Designing a minibinder against a bacterial growth inhibitor

The target is a growth inhibitor from the Bacteroidota/Chlorobiota group, possibly a single domain of it: MTNYKFGDVVLVAFPFTNLTKAKKRPALVLLDSKDDDIITCRITSQICNSKYDITISNWTHCGLLSPSWIRLHKIATIQKNKIDKTLGNLTVTDLIFVKQTINKLIIE

The starting design is a helical minibinder of 65 residues: QEEIERYKLTEEQEEAVARFFGGSRRKARRALRRARRRYRRNPGEYAAYLKLLILYAIRAARRAQ

The predicted pose of the binder on its target:
């Protein structure tokens, strides 16, 4: 069983509804449940600015191809078998913002 | 409604979450009400939020030991 860690950036494969193509999207690993699942949140290349959105400062370091944002409130449980590969991991600086935003999401 | 009920916390989980909010069950309930409103049209996101909250609270309790 592959384990992932907080801050890993993974590529997740989703089938389209027409079932002829899979859509692959990046996601941020928030927590590995140490079972078949991980808890992730959405990464998007579309600009967003809610209080739960974080600009990734060094997207090339974590294996992303374009400027990207973390949508911390868009949480999903993903089966590990849907993970195509690990693209990289966030920098320490970005992880500080992620931790702060997680606290905001949980406490507020 | 039935999907929300699937995500009820165990007694141990409720205790861990309450400790995370400084022992305040009132604050914990308020946070859960906000989360239910936030995710009211997406029960899968709510379930993921709850799992994150519970595991985060348990990990915080273990670090305090």
């Amino acid at each position: 069983m592959t384990n992932y860690k907080f801050g890993d950036v993974v590529l997740v494969a989703f089938p389209f509804t027409n079932l002829t193509k899979a859509k692959k999207r990046p996601a941020l690993v928030l927590l590995d449940s140490k079972d078949d699942d991980i808890i992730t949140c959405r990464i998007t290349s579309q600009i967003c600015n809610s209080k739960y959105d974080i600009t990734i400062s060094n997207w090339t370091h974590c294996g992303l191809l374009s400027p990207s944002w973390i949508r911390l409130h868009k949480i999903a449980t993903i089966q590990k078998n849907k993970i195509d590969k690990t693209l990289g991991n966030l920098t320490v600086t970005d992880l500080i913002f992620v931790k702060q935003t997680i606290n905001k999401l949980i406490i507020e | 409604q039935e999907e929300i009920e699937r995500y009820k916390l165990t007694e141990e989980q409720e205790e861990a979450v309450a400790r995370f909010f400084g022992g305040s069950r009132r604050k914990a309930r308020r946070a859960l009400r906000r989360a239910r409103r936030r995710y009211r049209r997406n029960p899968g996101e709510y379930a993921a939020y709850l799992k994150l909250l519970i595991l985060y609270a348990i990990r915080a309790a273990r670090r305090a030991q």

The site is largely hydrophobic. The target offers Ile102, Leu105 and Ile106 from a helix and Leu30, Leu31, Ile39, Ile75 and Ala76 from its strands, with polar residues nearby. The binder meets it mainly with helix 4, helped by helices 2 and 3. All the complexes here are computer models, and every binding outcome is predicted rather than measured.

1. The first mutant pairs Tyr49Trp with Leu52Ile, and the predicted call is much weaker binding. In the binder's helix 4, Tyr49 lies against target Ile75, Leu105 and Ile106, and Leu52 against target Leu30, Leu31 and Ile39. The mutant has no reliable pose. A larger ring or a branch near the backbone could each spoil that fit.

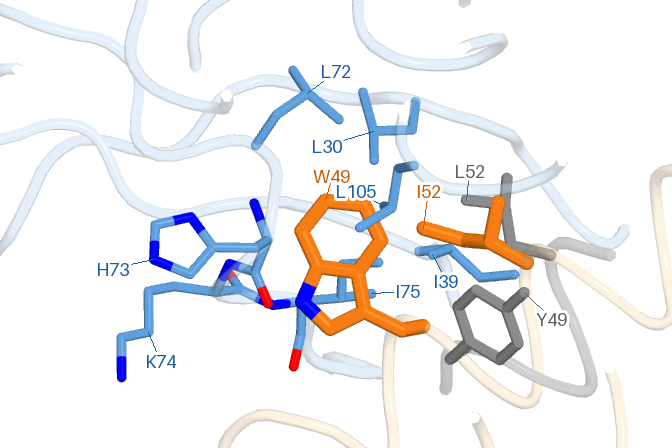
Tyr49Trp and Leu52Ile overlaid on the earlier pose near target Leu30, Ile39, Ile75 and Leu105, with old side chains gray, new ones orange and target residues blue. Dashes in these pictures mark polar contacts in a single prediction; the description keeps to bonds found in a majority of the models.

2. I'd call Glu45Asp a heavy loser for predicted binding. Binder Glu45, in helix 4, rests against target Lys74. Aspartate keeps the charge but is one carbon shorter, and the model no longer places the binder with confidence. So small a contact hardly explains so large a loss.

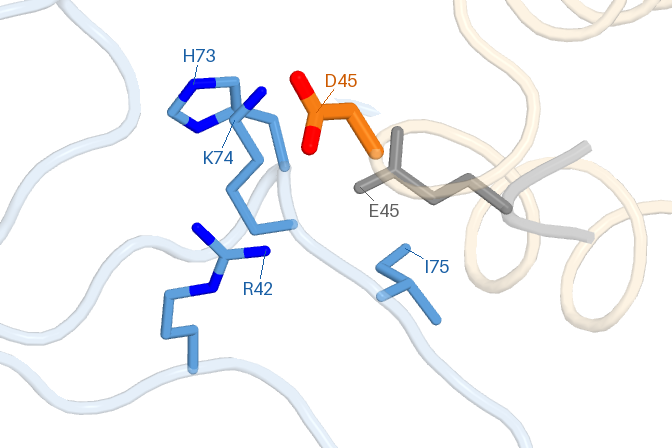
Glu45Asp overlaid on the earlier pose near target Lys74 and Ile75.

3. In this binder, Phe20His with Tyr39Phe sharply reduces predicted binding. Binder Phe20, in helix 2, covers target Ile106, while Tyr39, in helix 3, hydrogen-bonds to the backbone of target His73. Histidine is more polar and phenylalanine lacks the hydroxyl, so either could explain why no convincing complex emerges.

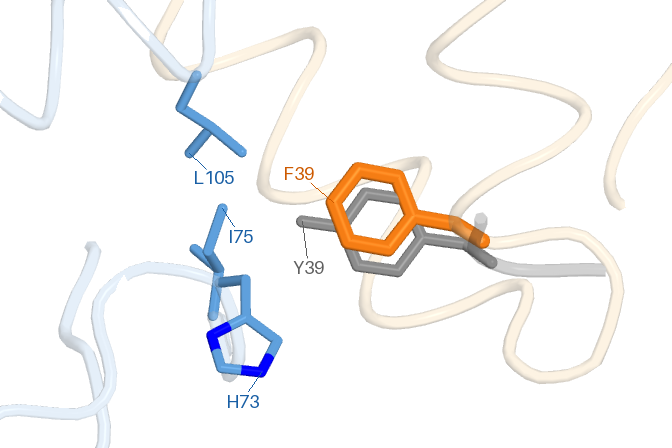
Tyr39Phe beside target His73, Ile75 and Leu105.

4. Next is Arg38Gln with Glu45Asp, predicted to bind far worse. Binder Arg38 reaches from helix 3 to hydrogen-bond with target Tyr52 and lean on Leu105. Glutamine is shorter and uncharged, and the pose becomes uncertain. Since Glu45Asp does that alone, we learn little about position 38.

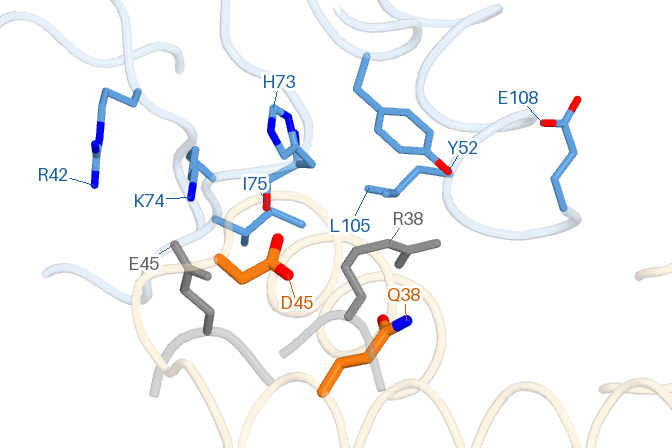
Arg38Gln and Glu45Asp overlaid on the earlier pose near target Tyr52, Lys74 and Leu105.

5. I'd rate Phe20Tyr with Tyr56Asp a big loser in the prediction. Binder Phe20 and helix 4's Tyr56 both touch target Ile106, and Tyr56 also meets Ile102. The mutant finds no dependable pose. A charge against these isoleucines is the likelier problem, though the added hydroxyl at position 20 may contribute.

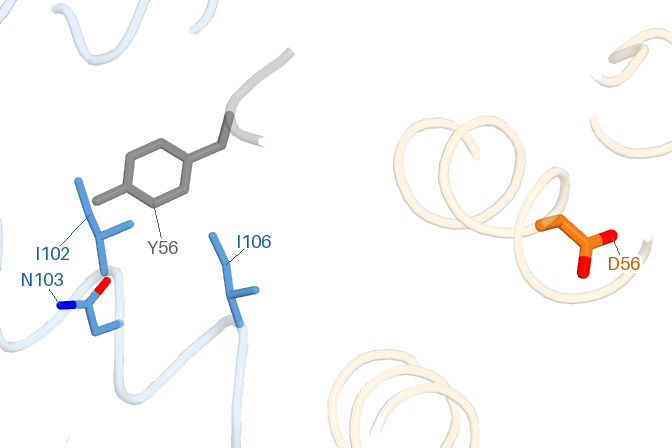
Tyr56Asp overlaid on the earlier pose near target Ile102, Asn103 and Ile106.

6. Together, Ile4Leu and Tyr56Trp boost predicted binding. Binder position 4, in helix 1, has no lasting target contact either way. Trp56 keeps target Ile102 and Ile106 and adds Phe6 and Leu31, suggesting that its broader ring suits this patch, although it is not tested alone. Binder Leu53 also gains target Ile106, Leu55 gains Ser33, and Arg38 hydrogen-bonds to the Leu105 backbone. Both substitutions carry forward.

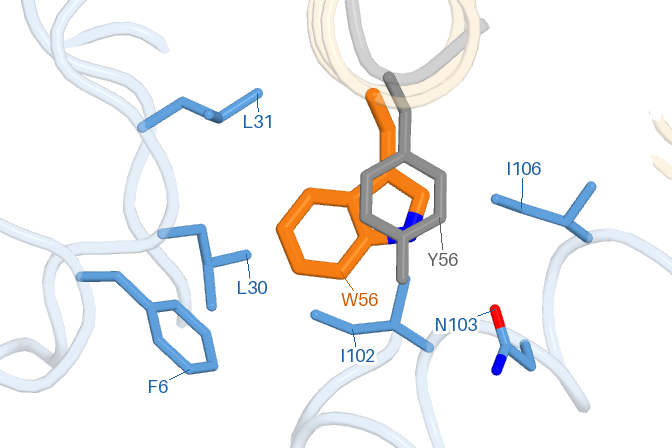
Tyr56Trp among target Phe6, Leu31, Ile102 and Ile106.

7. For Lys51Ala, the predicted call is a steep drop from the best design so far. Binder Lys51, in helix 4, hydrogen-bonds to target Ser33, forms a salt bridge with Asp35 and lies along Ile39. Alanine has neither the charge nor the long hydrocarbon stem, and the model cannot settle on a pose. Either loss might matter.

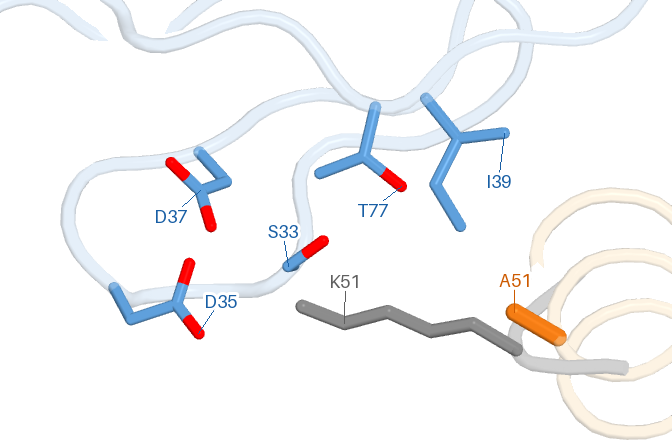
Lys51Ala overlaid on the earlier pose near target Ser33, Asp35 and Ile39.

8. I'd call Leu53Tyr with Trp56Val a loser for modelled binding. In binder helix 4, Tyr53 touches target Ile106 as leucine did, but Val56 keeps only Ile106, giving up Phe6, Leu31 and Ile102. Binder Glu45 also leaves target Lys74, and Lys51 loses its polar bonds. Valine is probably too small here, though Tyr53 may share the blame.

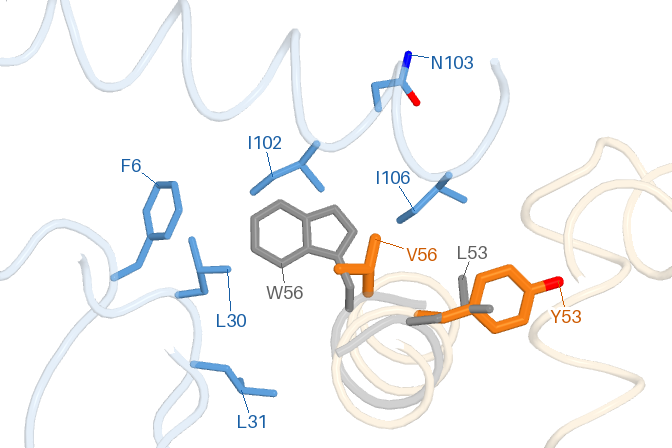
Trp56Val and Leu53Tyr near target Phe6, Leu31, Ile102 and Ile106.

9. Leu55Ala improves this binder's predicted affinity. In helix 4, Leu55 touched target Leu31 and Ser33; alanine keeps just Leu31, while binder Ala48 gains target Ile39. Less bulk may let the helix seat better. The gain comes even though binder Glu45 eases off target Lys74 and Lys51 loses its bonds to Ser33 and Asp35, so those links appear dispensable here. This becomes the best design so far.

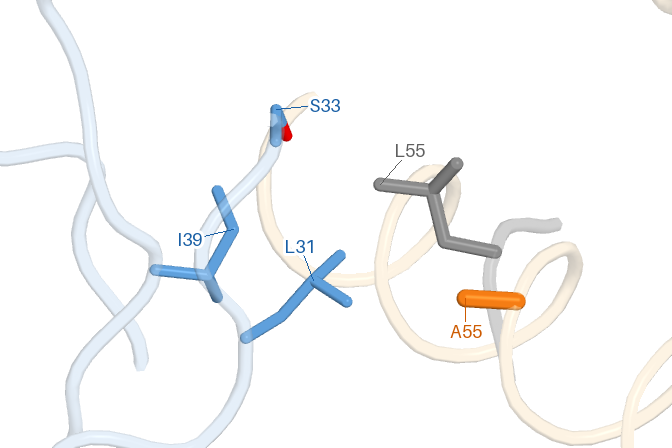
Leu55Ala beside target Leu31, Ser33 and Ile39.

10. Now for Tyr39Pro with Ala48Val, where the forecast is far weaker binding and no trustworthy pose. Proline removes binder Tyr39's hydrogen bond to target His73 and may distort helix 3. Binder Ala48, in helix 4, nestles against target Ile39, Ile75 and Ala76, where valine may not fit. The two effects cannot be separated.

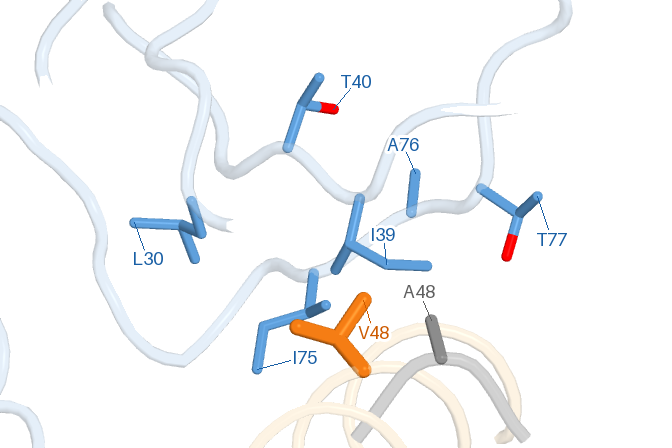
Ala48Val overlaid on the earlier pose near target Ile39, Ile75 and Ala76.

11. I'd mark Phe21Lys with Arg38Pro as another large predicted loss. Binder Phe21, in helix 2, covers target Ile106 and Ile107, and Arg38 grips Leu105 by packing and a backbone hydrogen bond. Lysine brings charge to a greasy surface, while proline cannot donate that bond and strains helices. Either could account for the unresolved pose.

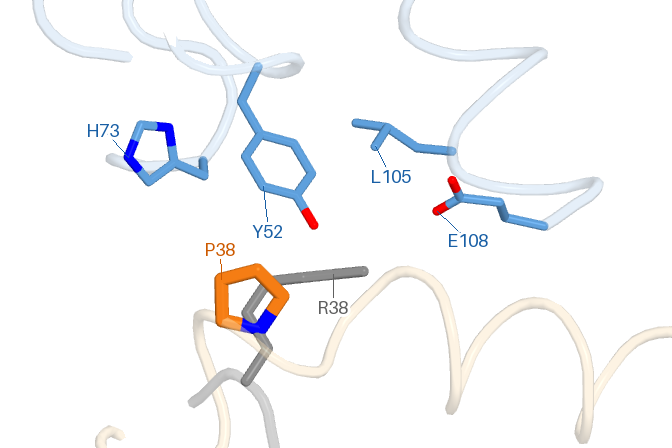
Arg38Pro near target Tyr52, His73, Leu105 and Glu108.

12. In this binder, Ala16Ile with Tyr49Phe strengthens predicted binding. Neither residue at position 16, in helix 2, holds a steady target contact. By now binder Tyr49 touches just target Ile75 and Leu105, and Phe49 recovers Ile106 as well. Shedding the hydroxyl plausibly suits these nonpolar neighbours, but Ile16 could help indirectly. Both substitutions stay, despite binder Arg59 now sitting near the like charge of target Lys99.

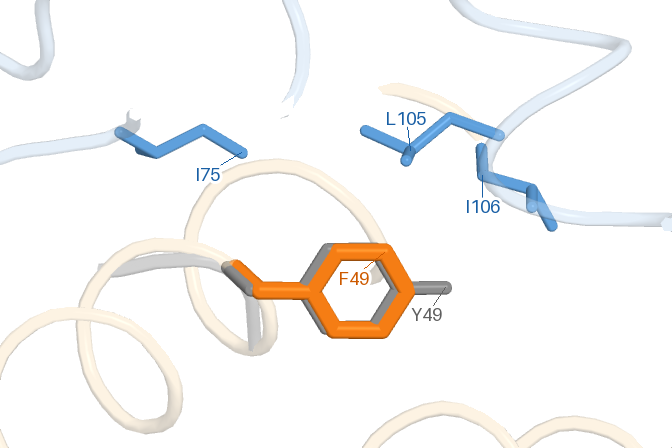
Tyr49Phe against target Ile75, Leu105 and Ile106.

13. For Asn42Ser with Leu53Phe, the predicted call is essentially no change. Binder position 42 is in a loop and has no stable target contact before or after. Phe53 touches target Ile106 just as leucine does, so the ring finds no new partner, and binder Phe21 loses target Ile107. Neither substitution is kept.

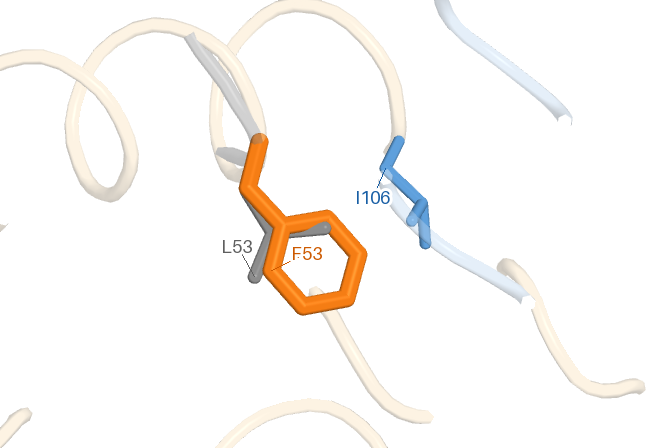
Leu53Phe next to target Ile106.

14. I'd call Val17Gly with Leu53Phe a loser for predicted binding. Binder Phe53 again meets target Ile106, and position 17 makes no steady target contact with either residue. Because the previous mutant tolerates Phe53, suspicion falls on glycine, which may destabilize helix 2.

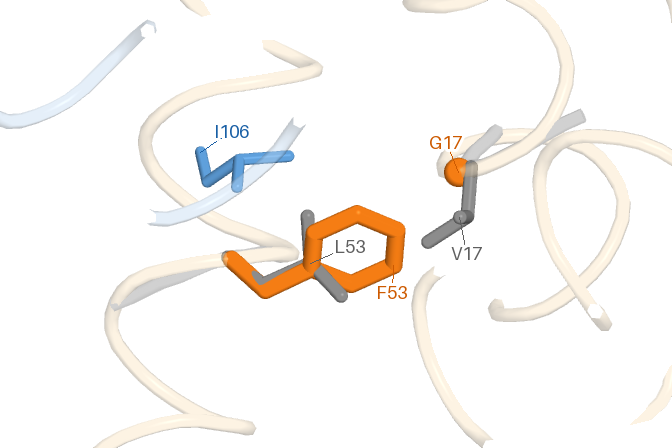
Leu53Phe and Val17Gly, with target Ile106.

15. Ala60Glu leaves this binder's predicted affinity about where it was. Neither alanine nor glutamate at this helix 4 position engages the target consistently, so the new charge seems to have little to act on. The best design so far keeps Ala60.

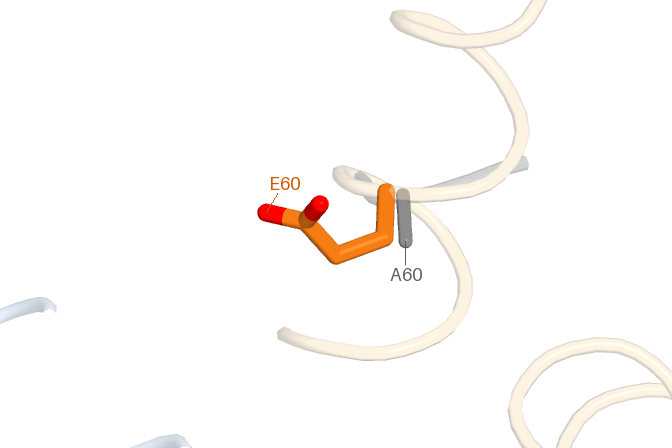
Ala60Glu, with no target residue close enough to draw.

16. Glu45Asp returns on the improved background, and the prediction is again much weaker binding, with no credible pose. Binder Glu45 now only grazes target Lys74 and Ile75, so contacts do not explain this. Aspartate's poorer helix propensity is one possibility.

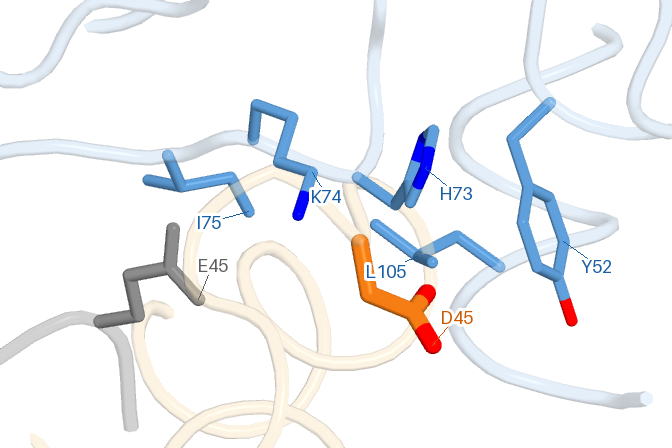
Glu45Asp overlaid on the earlier pose near target His73, Lys74 and Ile75.

The best design overall is mutant 12, which carries Ile4Leu, Ala16Ile, Tyr49Phe, Leu55Ala and Tyr56Trp. Its modelled interface is confident, and it is predicted to bind far better than the start: QEELERYKLTEEQEEIVARFFGGSRRKARRALRRARRRYRRNPGEYAAFLKLLIAWAIRAARRAQ

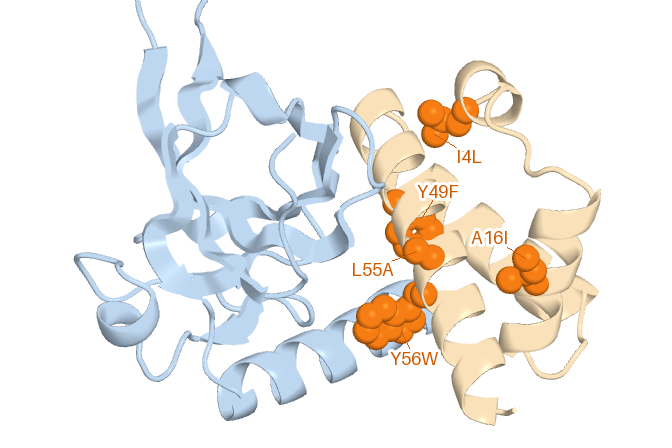
The final complex, with the target pale blue, the binder pale orange and side chains that differ from the start as orange spheres.

So what does this target want? The predictions favor hydrophobic cover around target Ile106, supplied by binder Phe20, Phe21, Phe49, Leu53 and Trp56. Position 49 does best with a plain phenyl ring, and position 56 with a broad aromatic, which in the final model also reaches target Phe6, Lys99 and Ile102 and hydrogen-bonds to Asn103. Both preferences come from paired substitutions.

Against the target's strands, the models favor alanine at binder positions 48 and 55, leucine at 52 and lysine at 51, whose stem stays on target Ile39 after its salt bridge is gone. From helix 3, long polar side chains hydrogen-bond to the target's backbone: Arg34 to Ile107 and Glu108, Arg38 to Leu105, and Tyr39 to His73.

The clearest predicted penalties are for aspartate at binder position 45 and alanine at 51. The paired mutants also argue, less firmly, against charges on the hydrophobic patch, a small residue at 56, and proline or glycine within the helices.